Client: The chemistry of this site is mixed. Acidic side chains cluster beside an arginine and a lysine, and between them run glycine-rich and proline-containing loops that offer little side chain to hold. A binder has to match charge here and shape there. The target is a fibronectin type-III domain-containing protein from Hypocreales, and the binder is an antibody Fv.

Target sequence: MADVPSETSTASLRPEPIVEEEEVSVTNGTVAIRWDVKGGKDRPHKAYMNTNYRLEGSPNIQGITISSSIPVKVLCYGGNPDDSPDLVLDGPTDGKNTFTPIRLASYRVEAR

Starting VH and VL: VH: EVQLVESGGGLVQPGGSLRLSCAASGFDIDDVKMSWVRQAPGKGLEWVSLIDTEGKTNYADSVKGRFIISRDNSKNTLYLQMNSLRAEDTAVYYCARLPLVSQMDVWGQGTTVTVSS VL: DIQLTQSPSFLSASVGDRVTITCRASQGSDYGAAWYQQKPGKAPKLLIYGGDNLQSGVPSRFSGSGSGTEFKLTISSLQPEDFATYYCQQRYSGSIYTFGQGTRLEIK

The predicted pose of the binder on its target:
């Protein structure tokens, strides 16, 4: 008898760290990310390192701009971050890096 | 050119063992997720197993404990060790890769396993 | 136990028709569905991924829609080469993959 769902996440998810514009400077363990959403507006974020964030609505991501003061990697997940990442993106970027669209539901930034 | 070529299929008795191979070319198999999918005669597709870029493995309940997925990166080859074979394991076995989009974009031609007395 | 049920299981249609195949999951998923076409004696071919993304090289008459527990594959104007069996596929947490039982499409 299966009485408990196996979908229990061990990782905390924070809401999308939405900001109004990319004038945001990267300081104190933060990274500026601009997500290029296929069929939607870009999503600018200011994210803390080593923190799991939700991408609301599982948007169809086709590109990223990463502004960081140190080398970072953005680990991206099609669901909760309890699996291996579905996409790993290196930053900082030189402008926008584009890629084949993928639906992503969460991410985290780590130093690399 | 990206290619996957399966081999190692054949006729085997129930309770027997068989190892399938999937030779990859045009990409490195440790850069993407790799999977086995099978199709019994006249039936639909059934996912069997997956190995990710970190070497973590997952299995369908129907094969868990009997089948072992693995890879040898130096030979660029994926394997499926099948133990304790049953008649219901009779199928064409495909290997497939799952790149950035996590969907099976390239498939091999398949290799046939027949489990029969 | 996660199941994907396709409807219809069999479909006969005329060239030029609009065809819709539905995939219902017993449990929802955030990953979006994939759709595959398989012709007799051949390996499956990816058509749609992430619910609504068209795979490179696939004709634009194919489209995907839906989310959660219900996904659809639509062929806007059926062509003779579209005779095949179509499978939906879902991914779940823990890297678990499941296929629907298939829909066989015949052209009248």
């Amino acid at each position: 008898m299966a009485d408990v769902p196996s979908e229990t996440s061990t990782a905390s998810l924070r809401p999308e760290p939405i900001v109004e514009e990319e004038e945001v400077s990267v300081t104190n363990g933060t990274v500026a990310i601009r997500w290029d959403v296929k069929g939607g507006k870009d999503r600018p974020h200011k994210a803390y390192m080593n923190t799991n964030y939700r991408l609301e609505g599982s948007p169809n991501i086709q590109g990223i701009t990463i502004s960081s003061s140190i080398p970072v990697k953005v680990l991206c997940y099609g669901g909760n971050p309890d699996d291996s990442p579905d996409l790993v993106l290196d930053g900082p970027t030189d402008g926008k890096n584009t890629f084949t669209p993928i639906r992503l539901a969460s991410y985290r930034v780590e130093a690399r | 050119e990206v290619q996957l070529v399966e081999s190692g299929g054949g006729l085997v008795q129930p309770g027997g063992s068989l190892r399938l191979s999937c030779a990859a070319s045009g990409f490195d198999i440790d850069d993407v997720k790799m999977s086995w999918v099978r199709q019994a005669p006249g039936k639909g597709l059934e996912w069997v197993s997956l190995i990710d870029t970190e070497g973590k493995t997952n299995y369908a309940d129907s094969v868990k404990g009997r089948f072992i997925i693995s890879r040898d990166n130096s030979k660029n080859t994926l394997y499926l060790q099948m133990n304790s074979l049953r008649a219901e394991d009779t199928a064409v076995y495909y290997c497939a890769r799952l790149p950035l989009v996590s969907q099976m974009d390239v498939w091999g031609q398949g290799t046939t396993v027949t489990v029969s007395s | 136990d996660i199941q994907l049920t396709q409807s219809p299981s069999f479909l006969s249609a005329s060239v030029g028709d609009r065809v819709t195949i539905t995939c219902r999951a017993s449990q929802g998923s955030d990953y979006g569905a994939a759709w595959y076409q398989q012709k007799p004696g051949k390996a499956p071919k990816l058509l749609i991924y992430g619910g609504d993304n068209l795979q490179s090289g696939v004709p634009s008459r194919f489209s995907g829609s839906g989310s959660g527990t219900e996904f659809k594959l639509t062929i806007s104007s059926l062509q003779p080469e579209d005779f095949a069996t179509y499978y939906c596929q879902q991914r779940y947490s823990g890297s678990i993959y499941t296929f629907g039982q298939g829909t066989r499409l015949e052209i009248k």

What does the starting design rely on?

Consultant: Everything here, structures and outcomes alike, is a computational prediction; no assay stands behind it. Residues are counted straight along each chain. In the modelled complex, VH Lys33 and VL Arg91 form salt bridges with target acids: Lys33 with Asp86, Arg91 with Asp83 and Asp86. VL Asp52 does the reverse, pairing with target Arg103. VH Asp52 and Glu54 hydrogen-bond to target Ser84, and VL Asn53 to target Lys38 and Asn60. VL Tyr31 lies against target Gly78 and Gly79, and VL Tyr49 against target Thr100. This design is the first incumbent.

Client: Take CDR-L3 first. What does VL G94Q do?

Consultant: The variant ranks worse than the incumbent, which stays. Gly94 uses its backbone to hydrogen-bond to target Asp83. With glutamine there, the model gives no dependable placement, so the new contacts can't be read. A plausible reason is bulk: glycine has no side chain to accommodate, and glutamine has a long one.

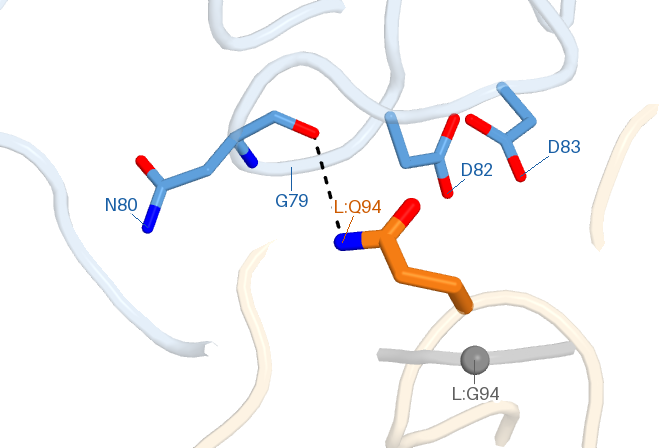
VL G94Q near target Gly79, Asn80, Asp82 and Asp83, with the old side chain in gray, the new one in orange and target residues in blue. Here and below, any dashes link polar atoms that lie close in one sampled model; the text counts only contacts that most of the models share.

Client: Now CDR-H3, with VH V101R. Does a long, charged side chain help there?

Consultant: It is computed to be unfavorable, and the incumbent is kept. Val101 is a small hydrophobic residue resting on target Thr100. The arginine has no trustworthy modelled position, so its contacts remain unknown. The likely difficulty is fitting a much larger side chain into the space valine occupies.

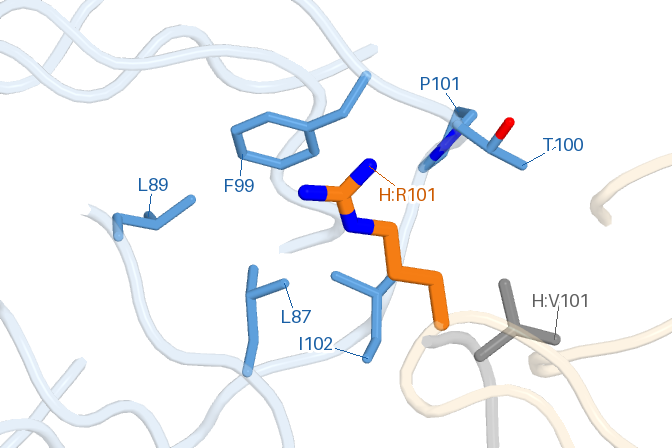
VH V101R with target Leu87, Leu89, Phe99, Thr100, Pro101 and Ile102.

Client: The next variant changes three VL loops at once: Y31H in CDR-L1, N53I in CDR-L2 and G94A in CDR-L3.

Consultant: Its predicted binding is far weaker, so none of the three mutations is carried forward. In the incumbent, Tyr31 covers target Gly78 and Gly79, Asn53 hydrogen-bonds to target Lys38 and Asn60, and Gly94 makes its backbone bond to target Asp83. None of the replacements is placed reliably. Isoleucine can't hydrogen-bond through its side chain as asparagine does, which may contribute, but the variant can't divide the blame.

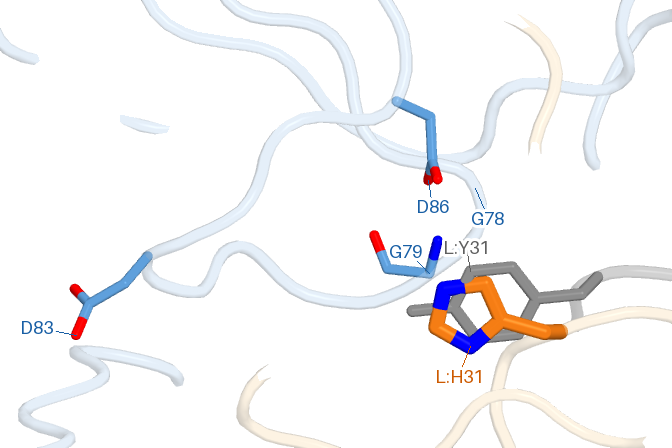
VL Y31H with target Gly78, Gly79, Asp83 and Asp86.

Client: Next is a pair, one in each chain: VH E54W in CDR-H2 and VL D30T in CDR-L1.

Consultant: This variant is expected to be a much stronger binder, and both mutations enter the incumbent. VH Glu54 had a hydrogen bond to target Ser84; Trp54 instead lies against target Ser84, Pro85 and Val88. VL Asp30 only grazed target Ser58 and Gly78, whereas Thr30 hydrogen-bonds to the backbone of Gly78. A broad aromatic ring suits a surface containing proline and valine, which probably helps. Because the mutations arrive together, neither can claim the gain.

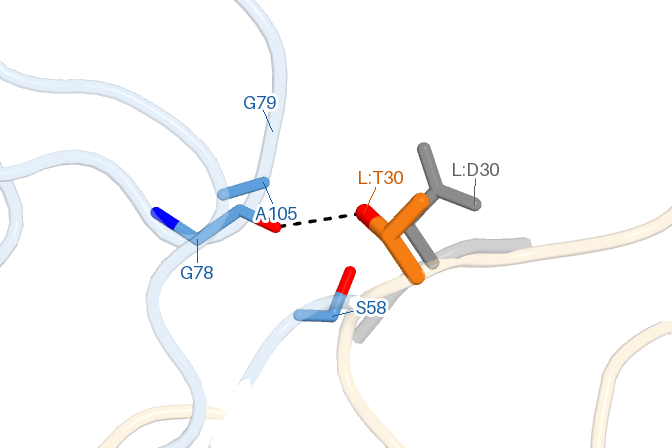
VL D30T with target Ser58, Gly78, Gly79 and Ala105.

Client: Back to CDR-H3. VH V101G strips the side chain away altogether. What happens?

Consultant: The variant scores above the incumbent and replaces it. In the updated model, Val101 touches target Asp86 and Ile102, while Gly101 merely brushes Ile102. A contact between VL Ser93 and target Glu7 disappears too. Contacts are therefore lost, not gained, and they don't account for the improvement. Relief of crowding is one possible reason, and it would also fit the poorer result with arginine here.

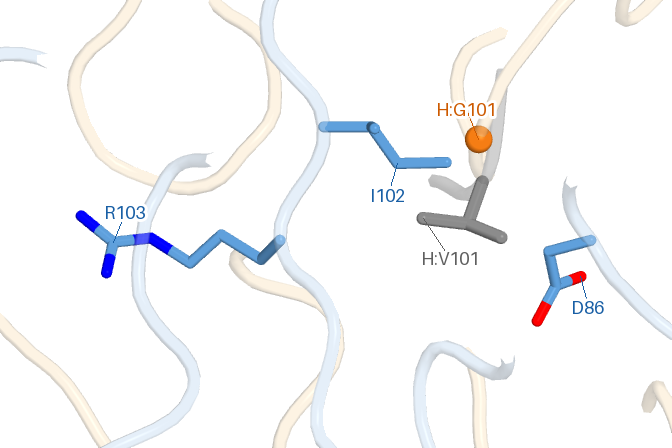
VH V101G with target Asp86, Ile102 and Arg103.

Client: Another triple: VH S102T in CDR-H3, VL G51A in CDR-L2 and VL S95Y in CDR-L3.

Consultant: Predicted binding is stronger, and all three mutations are carried forward. The direct changes are modest. VH residue 102 has no steady target contact before or after. VL Ala51 comes close to target Arg103, and VL Tyr95 lightly meets target Asp83 and Ser84, where the residues they replace had no lasting contact. Elsewhere, VL Thr30 now also rests on target Ala105. The larger tyrosine may simply reach more of the target, but the three effects can't be separated.

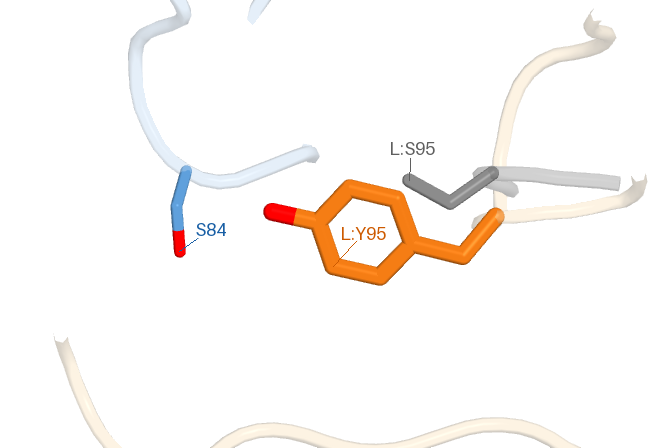
VL S95Y beside target Ser84.

Client: Threonine at VL position 30 is now in the incumbent. What if T30I makes it purely hydrophobic?

Consultant: That variant ranks far worse, and Thr30 stays. The threonine hydrogen-bonds to the backbone of target Gly78 and rests on Ala105. Ile30 has only glancing contacts, and the whole modelled pose shifts. VL Tyr31 loses its hydrogen bond to the backbone of target Gly79, and VL Gly94 loses its bond to Asp83. New VH contacts appear, including a salt bridge from Lys56 to target Asp83, without making up the difference. Isoleucine is similar in size but lacks the hydroxyl, so the missing polar group is the likely cause.

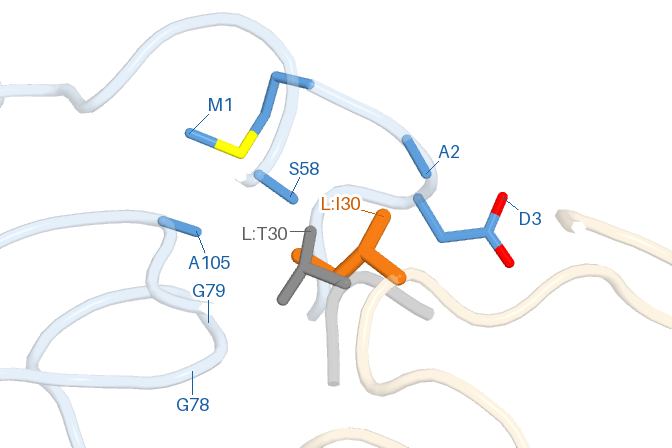
VL T30I with target Met1, Ala2, Asp3, Ser58, Gly78, Gly79 and Ala105.

Client: Then three together: VH D52E in CDR-H2, with VL Y92M and S93N in CDR-L3.

Consultant: This one is computed to be strongly unfavorable, and the incumbent stands. VH Asp52 loses its hydrogen bond to target Ser84 on becoming glutamate. VL Ser93 loses its bond to the backbone of target Asn80 on becoming asparagine. VL residue 92 has no steady contact either way. The damage spreads: VL Arg91 gives up its salt bridge with Asp83, and Tyr31 and Gly94 lose hydrogen bonds. Changes of side-chain length at 52 and 93 may disturb those bonds, though this variant can't say which mutation matters most.

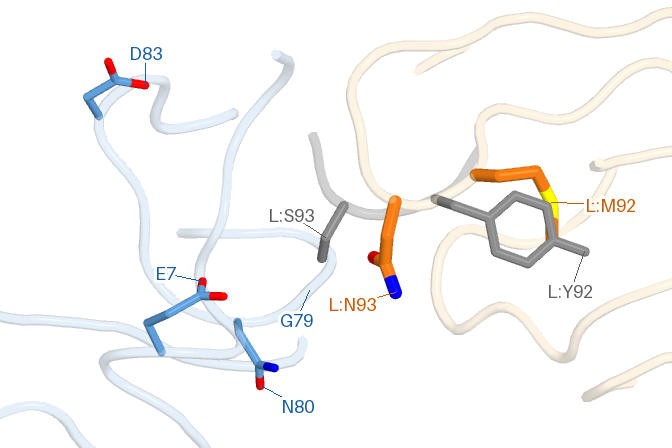
VL Y92M and S93N with target Glu7, Gly79, Asn80 and Asp83.

Client: Can VH D52E be judged alone? The charge is unchanged, after all.

Consultant: Alone, it still scores below the incumbent, though by less than the triple did, and Asp52 is retained. Again the hydrogen bond to target Ser84 is gone. VH Lys33 also loses its salt bridge with Asp86, and VL Arg91 its salt bridge with Asp83. VH Leu100 gains contact with target Leu87 and VL Tyr95 with Ser84, but the balance remains negative. Glutamate carries the same charge on a longer side chain, so length appears to matter here.

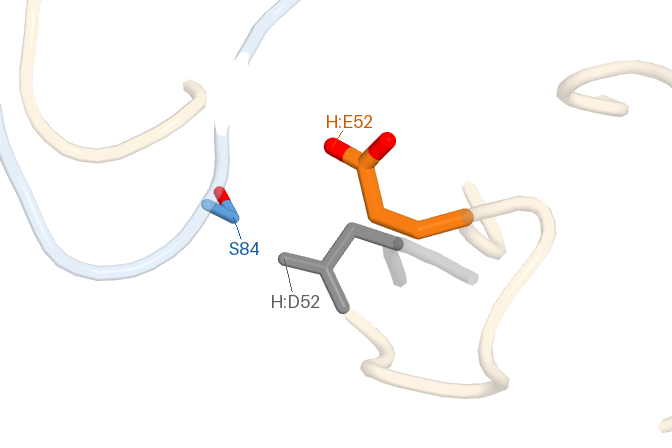
VH D52E beside target Ser84.

Client: What about three polar or basic replacements in VL: Y31Q in CDR-L1, with R91K and S93R in CDR-L3?

Consultant: The variant is expected to be a much weaker binder, and nothing is adopted. At stake are the contact of Tyr31 with target Gly78 and Gly79, the salt bridges of Arg91 with Asp83 and Asp86, and the hydrogen bond of Ser93 to the backbone of Asn80. The model doesn't settle where the new side chains go. Glutamine lacks tyrosine's aromatic ring, a probable handicap, but the joint result doesn't show whether lysine could stand in for Arg91.

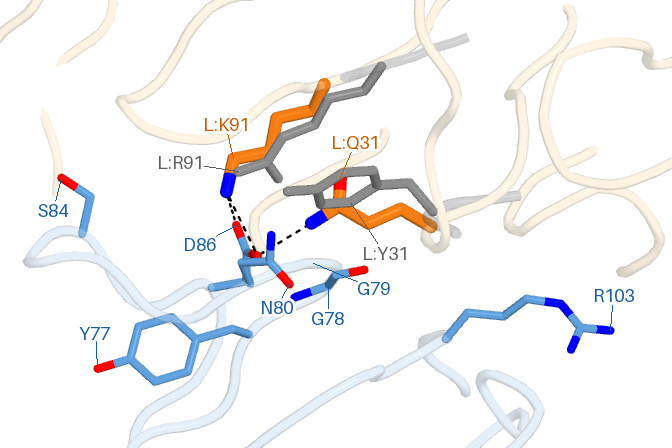
VL Y31Q and R91K with target Tyr77, Gly78, Gly79, Asn80, Ser84, Asp86 and Arg103.

Client: And VL N53R in CDR-L2?

Consultant: Predicted binding falls sharply, so Asn53 remains. It hydrogen-bonds to target Lys38 and Asn60, and the arginine has no well-defined modelled pose to replace that. One likely reason is charge: arginine brings a positive group towards a lysine, where asparagine is neutral.

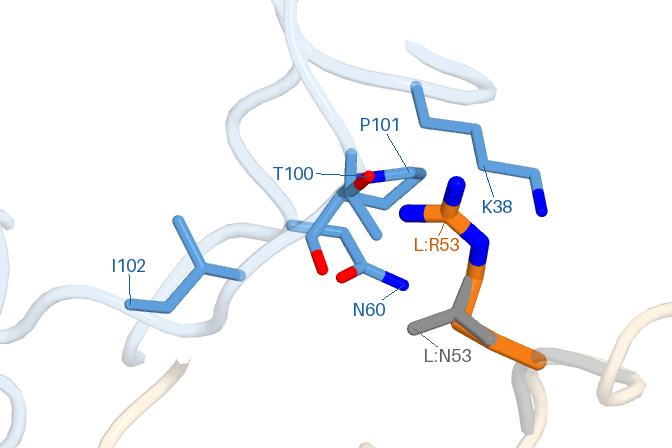
VL N53R, laid onto the earlier design's pose, with target Lys38, Asn60, Thr100, Pro101 and Ile102.

Client: VL Tyr92 has no steady contact with the target. Is Y92K harmless, then?

Consultant: No, it ranks worse, and the tyrosine is kept. Neither Tyr92 nor Lys92 makes a steady contact with the target, so the contacts leave this result unexplained. Lack of contact doesn't make a position free to change.

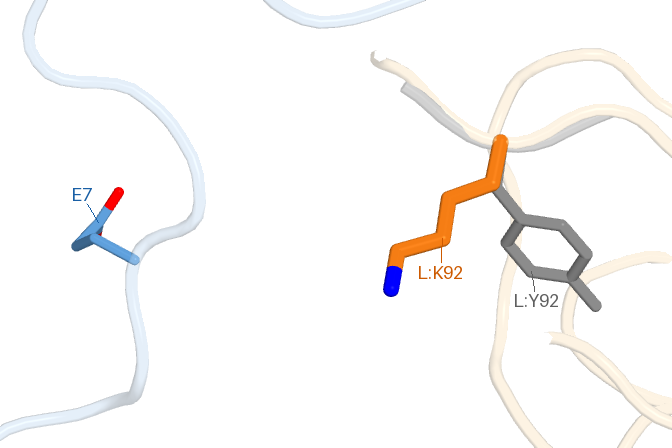
VL Y92K near target Glu7.

Client: Next come two VL mutations, Q27S in CDR-L1 and R91N in CDR-L3.

Consultant: The pair scores far below the incumbent and is dropped. Residue 27 has no steady target contact before or after. Arg91, however, loses its salt bridges with target Asp83 and Asp86, and Asn91 makes no steady contact. VL Gly94 also loses its bond to Asp83. Tyr31 gains a hydrogen bond to Asp86, and Tyr95 a contact with Ser84, but these don't compensate. Losing a positive charge opposite two acids is the likeliest explanation, though Q27S isn't excluded.

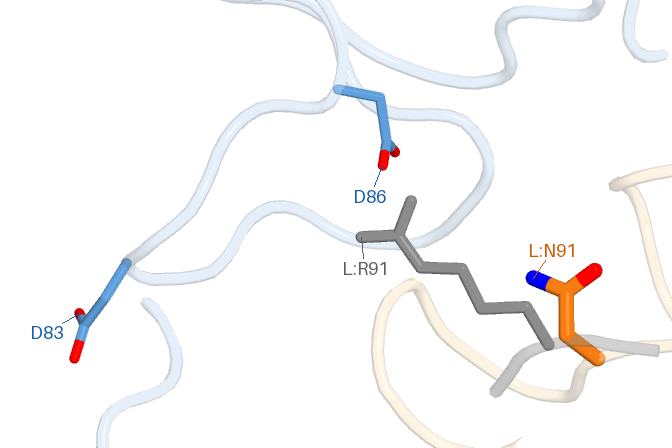
VL R91N with target Asp83 and Asp86.

Client: Does VL T30N work, since asparagine is also polar?

Consultant: It is computed to be unfavorable, though less severely than isoleucine was, and Thr30 holds its place. Asn30 leaves both the backbone of target Gly78 and the side of Ala105, and rests on Glu7 instead. Polarity alone seems insufficient; threonine combines a hydroxyl with a small methyl group.

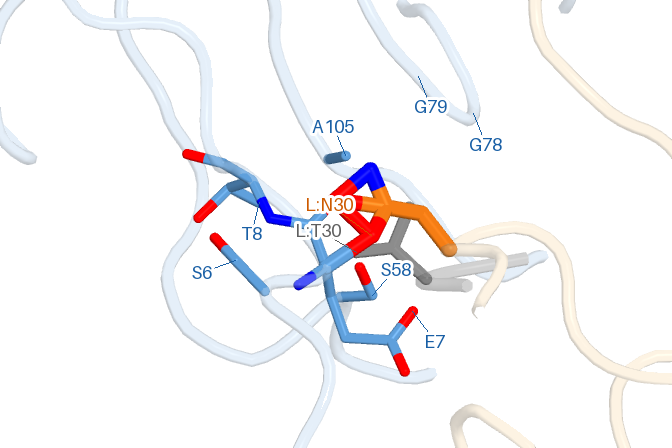
VL T30N with target Ser6, Glu7, Thr8, Ser58, Gly78, Gly79 and Ala105.

Client: VL Y49F, in the framework, removes just one hydroxyl. Does that register?

Consultant: Hardly: the variant ranks level with the incumbent, which therefore stays. Both tyrosine and phenylalanine rest on target Thr100, and VL Asn53 picks up a contact with Pro101. The shared aromatic ring probably does most of the work here.

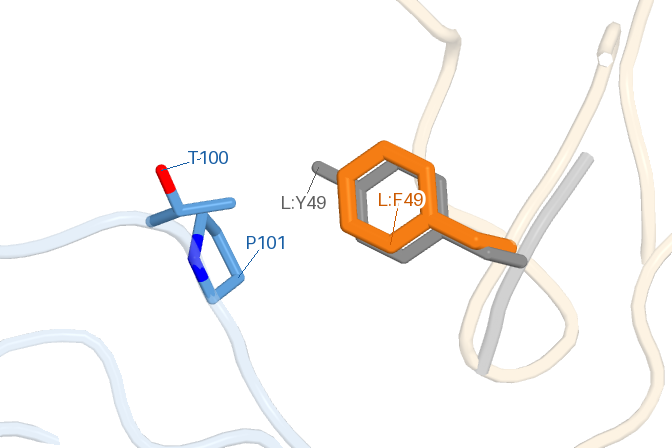
VL Y49F with target Thr100 and Pro101.

Client: And VL Y31P, back in CDR-L1?

Consultant: It is expected to be a far weaker binder, and Tyr31 stays. The tyrosine covers target Gly78 and Gly79 and hydrogen-bonds to the backbone of Gly79. Proline's modelled position is too uncertain to interpret, but it has neither an aromatic ring nor a hydroxyl, which plausibly explains the drop.

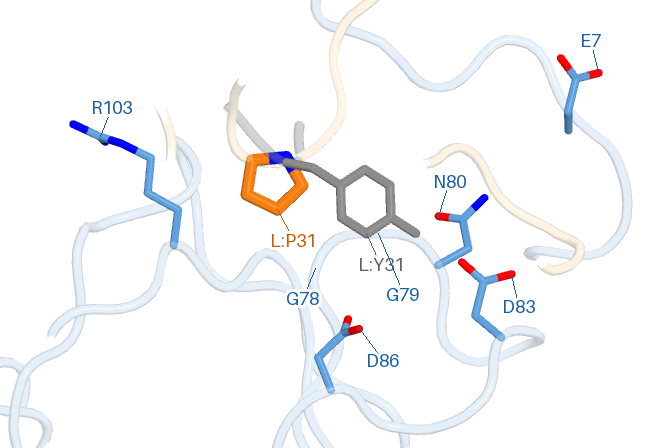
VL Y31P with target Glu7, Gly78, Gly79, Asn80, Asp83, Asp86 and Arg103.

Client: So which design finishes as the overall best?

Consultant: The incumbent that carries VH E54W, V101G and S102T with VL D30T, G51A and S95Y. It ranks far better than the starting design, and its interface is modelled with confidence.

Final VH and VL: VH: EVQLVESGGGLVQPGGSLRLSCAASGFDIDDVKMSWVRQAPGKGLEWVSLIDTWGKTNYADSVKGRFIISRDNSKNTLYLQMNSLRAEDTAVYYCARLPLGTQMDVWGQGTTVTVSS VL: DIQLTQSPSFLSASVGDRVTITCRASQGSTYGAAWYQQKPGKAPKLLIYGADNLQSGVPSRFSGSGSGTEFKLTISSLQPEDFATYYCQQRYSGYIYTFGQGTRLEIK

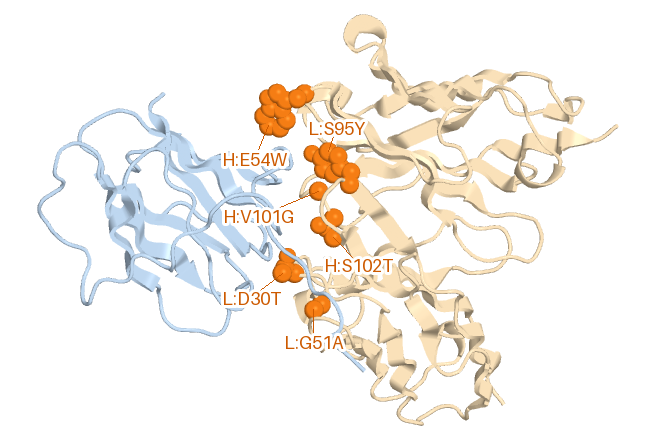
The whole final complex, with the target in pale blue, the binder in pale orange and the side chains that differ from the start as orange spheres.

Client: What does this target want from a binder?

Consultant: The predictions favor opposite charges, placed precisely. A positive side chain at VL 91 faces target Asp83 and Asp86; arginine is the safe choice, since lysine was tried only in company. VH Lys33 and VL Asp52 make similar pairings, with Asp86 and Arg103, but neither is tested. At VH 52, aspartate is preferred over the longer glutamate for reaching Ser84.

Around the glycine loop, they favor tyrosine at VL 31 and threonine at VL 30, which offers a hydroxyl and little bulk. VL 49 wants an aromatic ring, with or without its hydroxyl. VL 53 wants neutral, polar asparagine near Lys38 and Asn60. Tryptophan at VH 54 looks attractive against Ser84 and Pro85, although it was tried only alongside D30T.

What to avoid is bulk at VH 101, where glycine beats valine and arginine ranks below valine, and probably at VL 94, where glutamine ranks worse and alanine was tested only in a group. Tyr92 in VL is best left alone, even though the contacts don't say why.